Point mutants of a minibinder against a DUF5615 domain-containing protein

Target, a DUF5615 domain-containing protein from Alphaproteobacteria (possibly a single domain of it): MTARLLVDQCVSRTLVEPIFSPLADVLFVWDAARNAVDEDVLALACAEDRILMTEDFDFGRLIFGDRLPAPPGLIHLVLEGMSRREREERLFAHAVGLLARAQDRFVVISKDAIRARRLR

Starting minibinder: QLPYPVTLEIFNAFMKTFMKEVPPGVTEEEANDPNYIHEFDDTVDELLERVTKEVLKRRKKQQ

The predicted pose of the binder on its target:
Amino acid sequence: MTARLLVDQCVSRTLVEPIFSPLADVLFVWDAARNAVDEDVLALACAEDRILMTEDFDFGRLIFGDRLPAPPGLIHLVLEGMSRREREERLFAHAVGLLARAQDRFVVISKDAIRARRLR
Amino acid sequence: QLPYPVTLEIFNAFMKTFMKEVPPGVTEEEANDPNYIHEFDDTVDELLERVTKEVLKRRKKQQ
């Protein structure tokens, strides 16, 4: 079974497309819902049954704080302080592991750690 | 019961805890390994409930 991803507009397409598109069915917000507000991006992830990948903490607030419906999974990228090469290397090293763990989970990957917790 | 909506203070405390917690049984070597995947047994809602209680308890003590 191939993982299904929705990549938020804030996430660099040139960074993630070469790494994740060989491994997953990837839909980019740039293509499907350009400039959509976060609530609409979240609704699209739910409607398309796609794990949402984002760098924007606002999705955590919407789901966990405002209690909007959670997507099938949420991958949050914390890339601040990393060079482009560091970002490529880190995501390439963990792409398979992230996709394997993201179903029904909130997964956060940063320079120093990867943490996963069930949404439900 | 959690207030609706959850305040920004509670959400920030939740994220701070999430980003720092180490699951039980993880060795110091594993905790310092950037490639180790920290998987927790509890859910986001369970962590959020725990953090909410802690924040509200601190507010009451400061008043």

The site centers on target residues 113–118, an arginine-rich strand that pairs with a short strand of the binder. Beside it, target F57, F64, F106 and V108 form a hydrophobic surface facing the binder's first and third helices. Target R90, H94 and R101 meet the binder around its strand. All structures and effects on binding described here are computed by prediction, not measured in a laboratory. Mutations always refer to the binder, and each mutant is made from and compared with the baseline, the best design up to that point.

1. K20R replaces a lysine in the first helix that only grazes target R115. Our calculations indicate that the mutation is neutral toward complex formation, and the baseline stands. The arginine makes the same marginal contact, so exchanging one positive side chain for another probably matters little here.

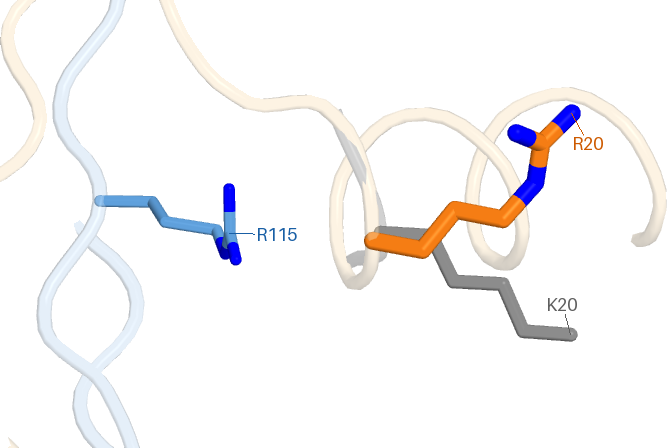
K20R beside target R115, with the old side chain in gray, the new one in orange and target residues in blue. Here and below, any dashes link polar atoms that lie close in one sampled model; the description keeps to bonds found in a majority of the models.

2. The binder is changed by M15L, at a first-helix methionine that lies against target F57 and F106. What follows for predicted binding is no net effect, and M15 is retained. Leucine keeps F57 but loses F106, while binder V44 loses target L119. A shorter hydrophobic side chain appears to be adequate.

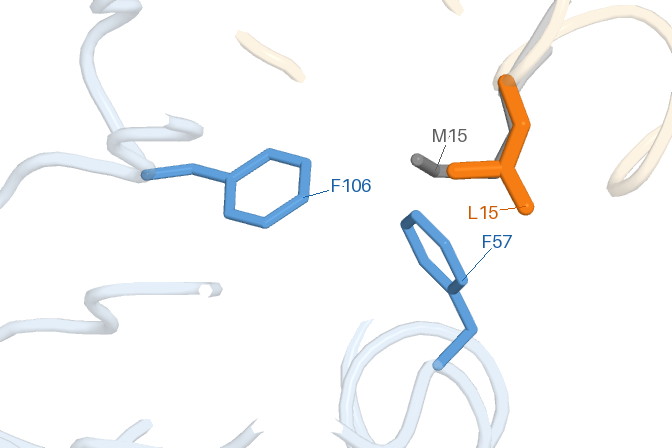
M15L with target F57 and F106.

3. V44T alters a third-helix valine that contacts target F64, F106, R117 and L119 and forms a main-chain hydrogen bond with R118. With this mutation, predicted binding improves, and the mutant becomes the baseline. Threonine preserves those contacts and adds a hydrogen bond to the backbone of target R120, which binder D45 now also touches. The likely advantage is a valine-like shape combined with a hydroxyl that can engage the target's terminal backbone.

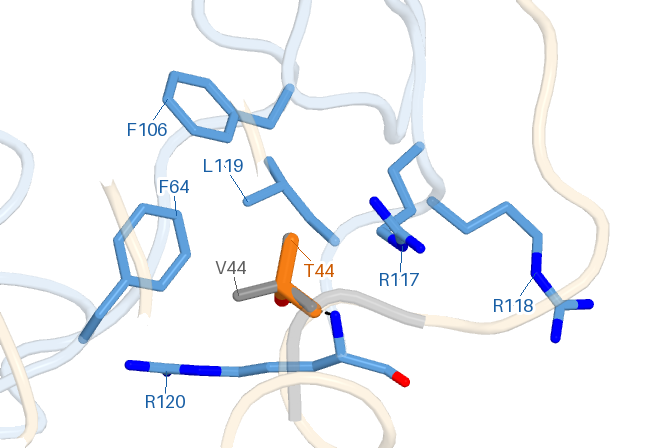
V44T with target F64, F106 and R117 through R120.

4. F18Y and H38F are made together. Binder F18, in the first helix, rests against target F106, V108, R115 and R117, while H38, in the strand, pairs with the backbone of target I114 and A116 and touches R115. Our calculations indicate that the pair favors complex formation, and both are carried forward. Y18 keeps the ring contacts and gains hydrogen bonding to the backbone of target F106, R115, A116 and R117. F38 maintains the strand pairing and also reaches target A113. Either the hydroxyl or the added nonpolar contact could explain the gain.

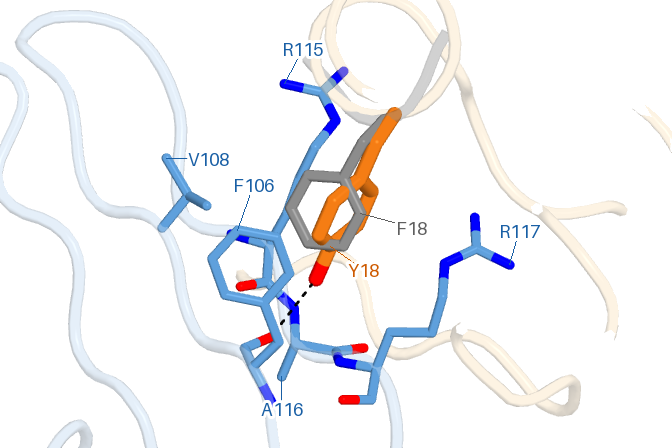
F18Y with target F106, V108, R115, A116 and R117.

5. The binder is changed by E21D and T44I. Its loop residue E21 forms a salt bridge with target R117, and T44 hydrogen-bonds to the backbone of target R120. What follows for predicted binding is impairment, so neither is kept. D21 preserves the salt bridge. I44 retains the nonpolar contacts but loses the R120 bond, and binder Y18 loses its bond to target A116. The missing hydroxyl is a plausible cause, although the shorter acid may contribute.

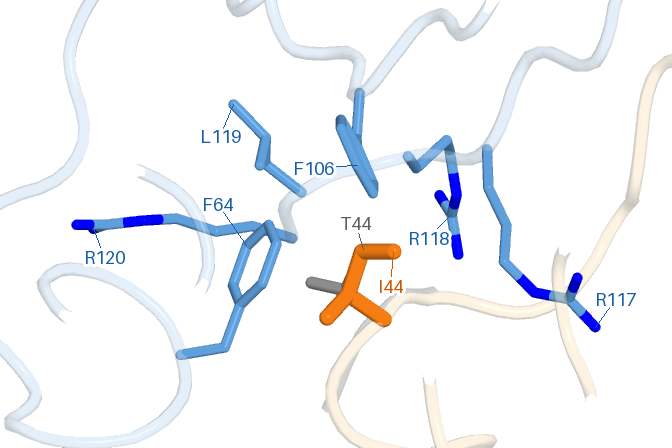
T44I with target F64, F106 and R117 through R120.

6. Y18E, P34W and F38E are combined. Binder Y18 and F38 both lie on the target strand, and the loop residue P34 touches target D112 and bonds to R90 through its backbone. With these mutations, predicted binding suffers greatly, and the baseline is unchanged. The mutant cannot be placed reliably on the target, so its contacts are unknown. Trading aromatic rings for charges probably sacrifices nonpolar contact, and tryptophan may crowd the loop, but the effects cannot be separated.

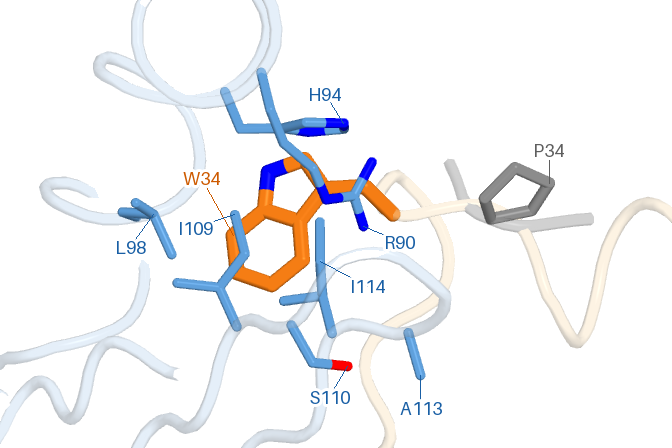
P34W, with the mutant superimposed on the earlier design's pose, among target R90, H94, L98, I109, S110, A113 and I114.

7. Y36I, E39D and T44V are made together. Binder Y36 only brushes target I114, the strand residue E39 forms a salt bridge with target R101, and T44 bonds to the R120 backbone. Our calculations indicate that the set disfavors complex formation, and it is dropped. I36 remains peripheral, D39 switches its salt bridge to target R105, and V44 loses both L119 and the R120 bond. The result agrees with the earlier preference for threonine over valine, though the other mutations may share the cost.

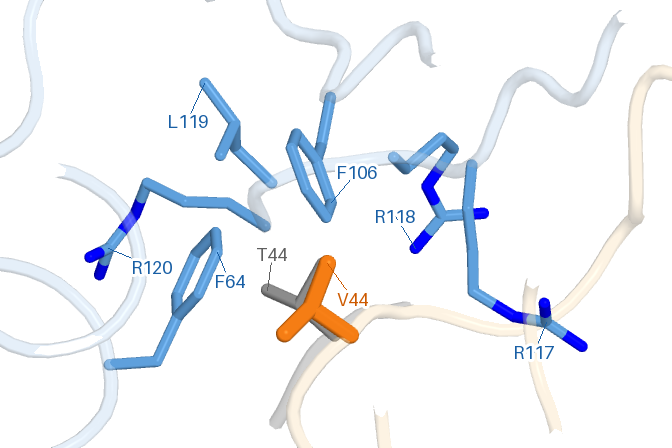
T44V with target F64, F106 and R117 through R120.

8. The binder is changed by N35T and I37V. Its loop residue N35 hydrogen-bonds to target R90 and H94, and I37, in the strand, contacts target R101 and I114. What follows for predicted binding is impairment, and the baseline holds. V37 keeps both neighbors, whereas T35 loses the hydrogen bonds and scarcely reaches H94. Loss of the asparagine amide seems the likelier cause, but the smaller valine is not tested alone.

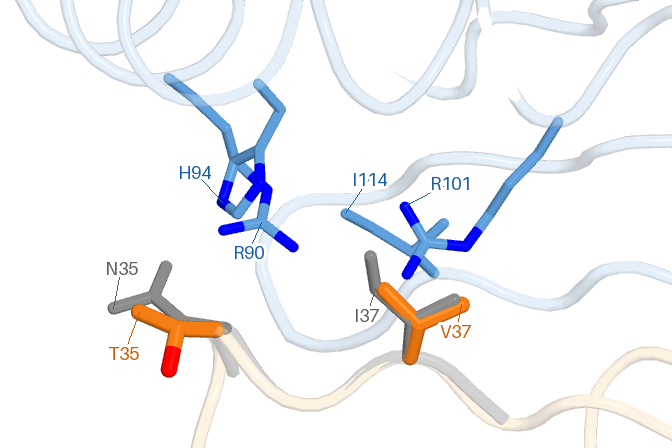
N35T and I37V with target R90, H94, R101 and I114.

9. F11W enlarges a first-helix ring that sits against target G60, R61 and F64. With this mutation, predicted binding suffers, and F11 stays. Tryptophan adds contact with target F106 and a hydrogen bond to the F57 backbone. However, binder F14 loses target F64, and binder T44 loses target F106 and R117. The larger ring appears to gain its contacts at its neighbors' expense.

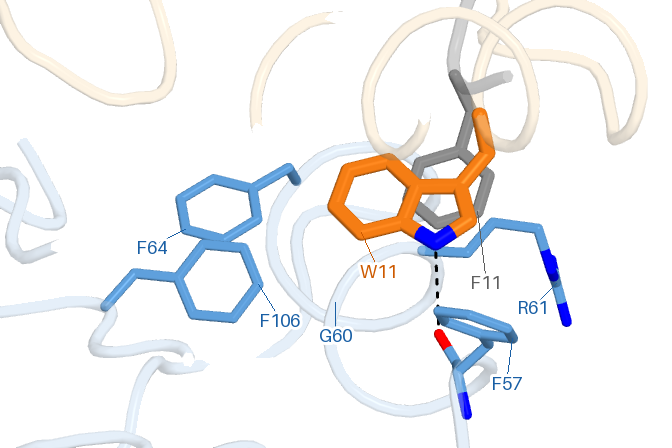
F11W with target F57, G60, R61, F64 and F106.

10. T7I, Y36F and D41S are combined. Binder T7, in the first helix, has no persistent target contact, while the loop residues Y36 and D41 lightly touch target I114 and R118, respectively. Our calculations indicate that the set favors complex formation, and all three enter the baseline. F36 and S41 remain marginal. I7 settles against target G65 as binder V6 leaves it, and binder Y4 gains hydrogen bonds to target R61 and D66. Better seating of the start of the helix may explain the gain, which comes despite the loss of T44's bond to target R120. No single mutation can be credited.

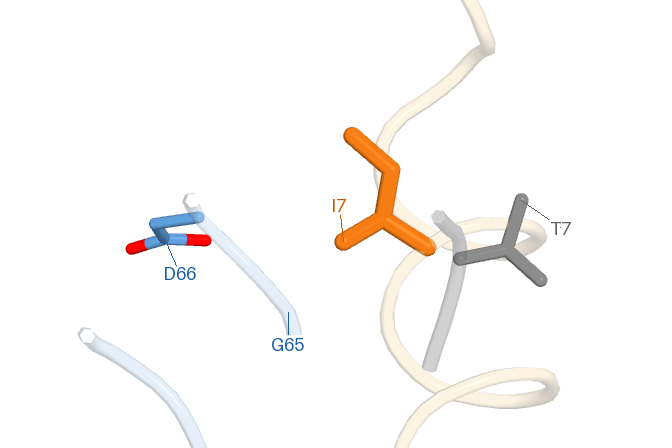
T7I with target G65 and D66.

11. The binder is changed by M19E, at a first-helix methionine that contacts target V108 and bonds to R115 through its backbone. What follows for predicted binding is impairment, and M19 is kept. Glutamate retains the backbone bond but loses V108 and forms no salt bridge in return. A charged group probably suits this nonpolar spot poorly.

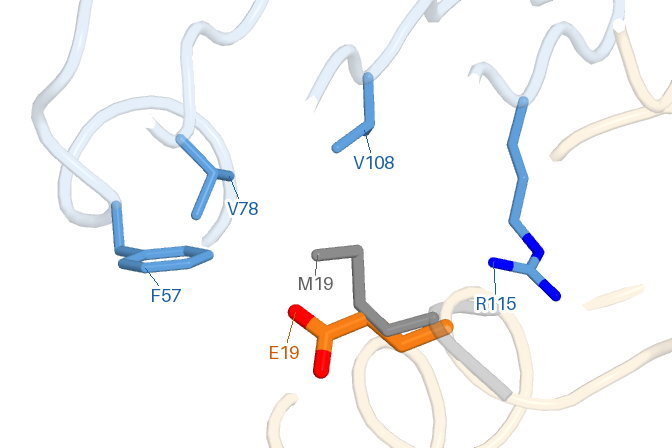
M19E with target F57, V78, V108 and R115.

12. L47V shortens a third-helix leucine that lies along target R117. With this mutation, predicted binding suffers greatly, and the baseline stands. Valine still touches R117, although binder Y4 loses target D66 and binder Y18 loses a bond to the R115 backbone. The local contacts do not explain so large an effect. Valine's lower helix propensity or altered packing within the binder may be involved.

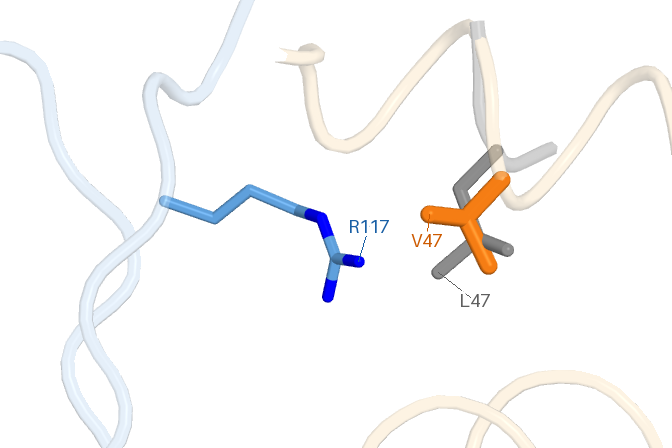
L47V with target R117.

13. M19L returns to the methionine beside target V108. Our calculations indicate that the mutation is neutral toward complex formation, so M19 remains. Leucine preserves the V108 contact and the backbone bond to target R115. Taken with M19E, this suggests that the position needs hydrophobic character more than methionine itself.

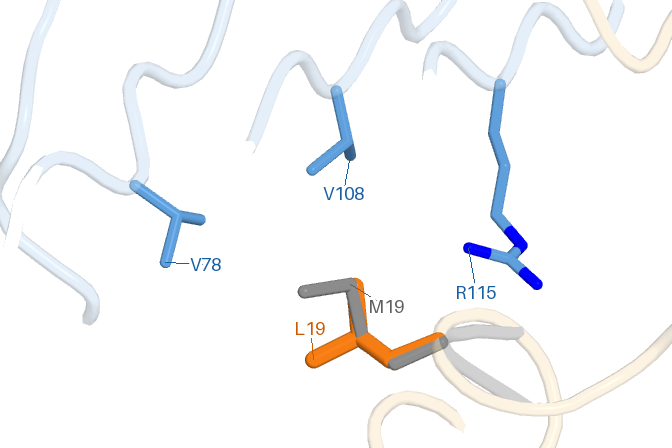
M19L with target V78, V108 and R115.

14. The binder is changed by Y18Q and F36L. Its Y18 lies among target F106, V108, R115 and R117 and bonds to the nearby backbone, while F36 only skims target I114. What follows for predicted binding is severe impairment, and both are discarded. Q18 still touches F106 and V108 and hydrogen-bonds to R117, but the bonds to the target backbone disappear. Binder Y4 also loses target R61 and D66. As L36 stays peripheral, removal of the tyrosine is the more probable cause.

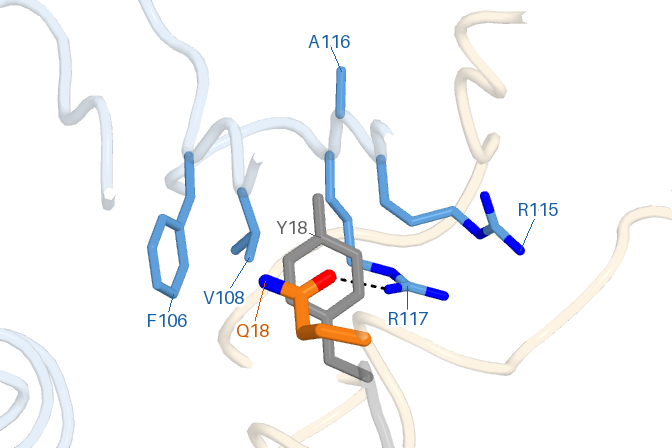
Y18Q with target F106, V108, R115, A116 and R117.

15. N35W replaces the asparagine that hydrogen-bonds to target R90 and H94. With this mutation, predicted binding suffers greatly, and N35 is retained. Tryptophan leans against target A93 and H94 but makes neither bond. As with threonine, the result suggests that this site favors the asparagine's hydrogen bonds, and that extra surface cannot replace them.

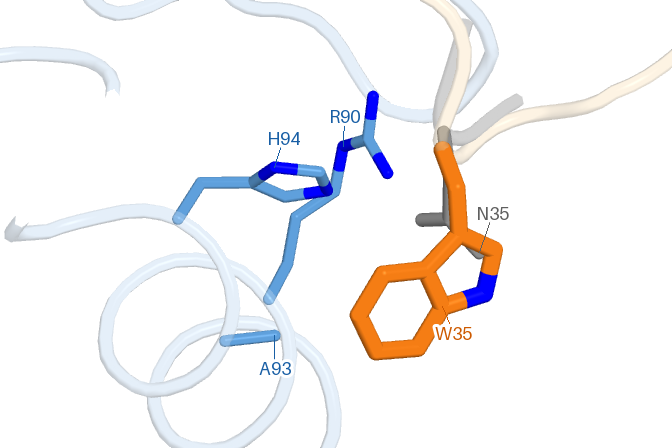
N35W with target R90, A93 and H94.

16. E21Q and P34A are made together. Binder E21 is salt-bridged to target R117, and P34 contacts target D112 and R90. Our calculations indicate that the pair strongly disfavors complex formation, leaving the baseline in place. Q21 reduces the salt bridge to a neutral hydrogen bond, A34 keeps the proline's contacts, and binder Y4 loses target D66. The lost charge, a more flexible loop, or both could be responsible.

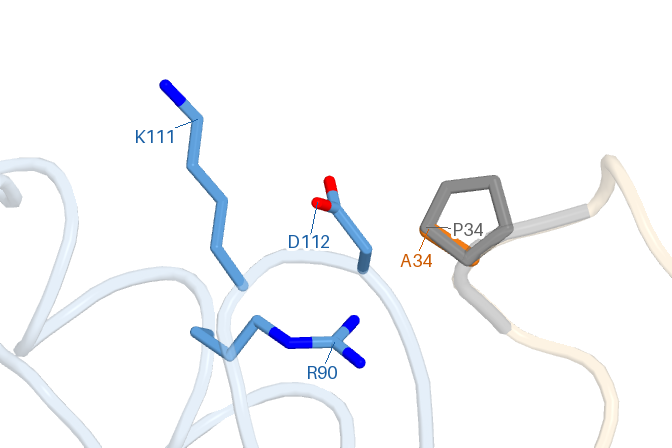
P34A with target R90, K111 and D112.

17. The binder is changed by N35W and F38I. Its N35 bonds to target R90 and H94, and F38 covers target A113 and R115. What follows for predicted binding is impairment, and neither is adopted. W35 again lacks the hydrogen bonds, while I38 keeps the strand pairing and R115 but loses A113. The decline is smaller than with N35W alone, so it gives no evidence that isoleucine at position 38 is harmful.

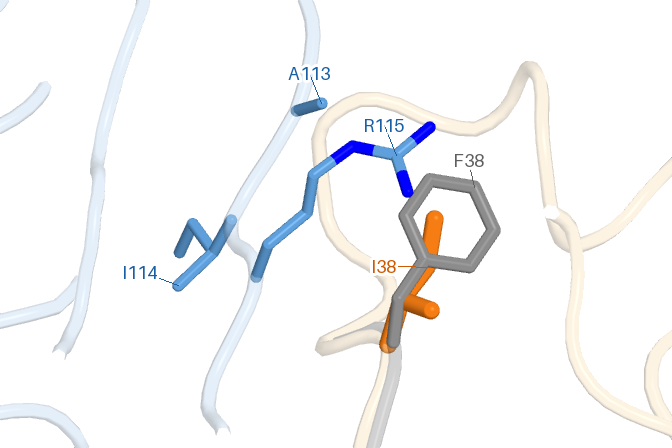
F38I with target A113, I114 and R115.

18. F14Y and F40L are combined. Binder F14, in the first helix, contacts target F64 and F106, while F40, just past the strand, lies against target R115 and R117 and pairs with the A116 backbone. With these mutations, predicted binding suffers greatly, and the baseline is retained. Y14 loses F64, L40 loses R115, and binder Y4 loses target R61 and D66. A hydroxyl may fit poorly in the aromatic cluster, and leucine lacks a flat face for the arginines, but neither effect is isolated.

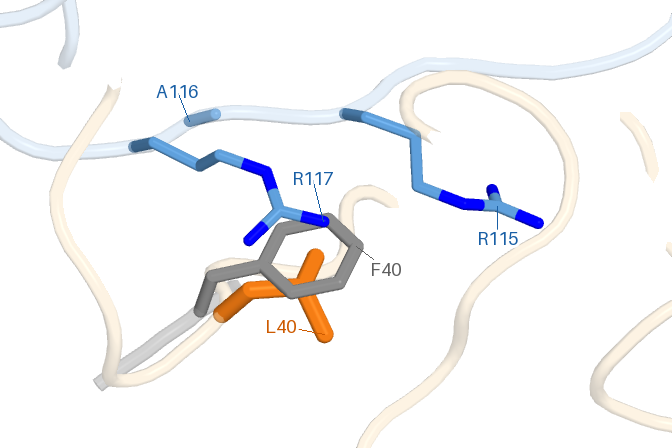
F40L with target R115, A116 and R117.

The best design overall is mutant 10, which carries T7I, F18Y, Y36F, H38F, D41S and V44T. It is predicted to bind far better than the starting design, and its interface is modelled with confidence.

Final minibinder: QLPYPVILEIFNAFMKTYMKEVPPGVTEEEANDPNFIFEFSDTTDELLERVTKEVLKRRKKQQ

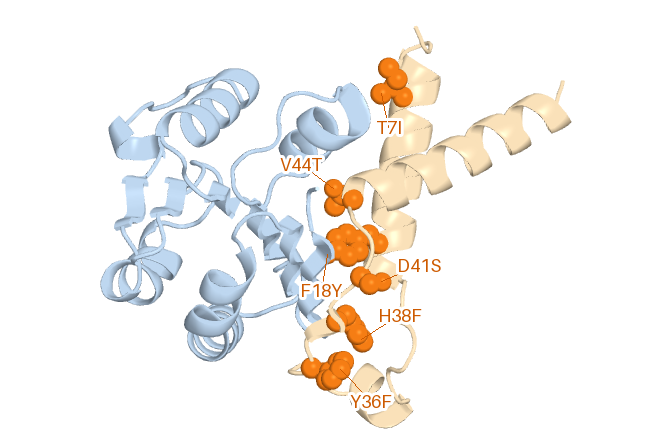
The final complex, with the target in pale blue, the binder in pale orange and side chains that differ from the start as orange spheres.

The predictions favor a binder that pairs with the backbone of target I114, A116 and R118 through binder positions 38, 40 and 44, and covers the adjacent hydrophobic surface. Phenylalanines at binder positions 11, 14 and 40, leucine at 47, and methionine or leucine at 15 and 19 supply nonpolar contact. Tyrosine at 18 and threonine at 44 combine such contact with hydrogen bonds to the target backbone. Around the edge, the favored design places asparagine at 35 for target R90 and H94, glutamates at 21 and 39 for target R117 and R101, and I7 and Y4 against the target helix spanning R61 to D66. Support for binder positions 7, 14, 21, 38, 39 and 40 comes only from combined mutations, and Y4 is never varied.

The predictions argue against tryptophan at binder positions 11 and 35, glutamate at 19, and valine at 47. They also disfavor valine at 44 and, less certainly, isoleucine there or a nonaromatic polar residue at 18. An added contact is unlikely to help if it displaces neighboring side chains or costs established hydrogen bonds.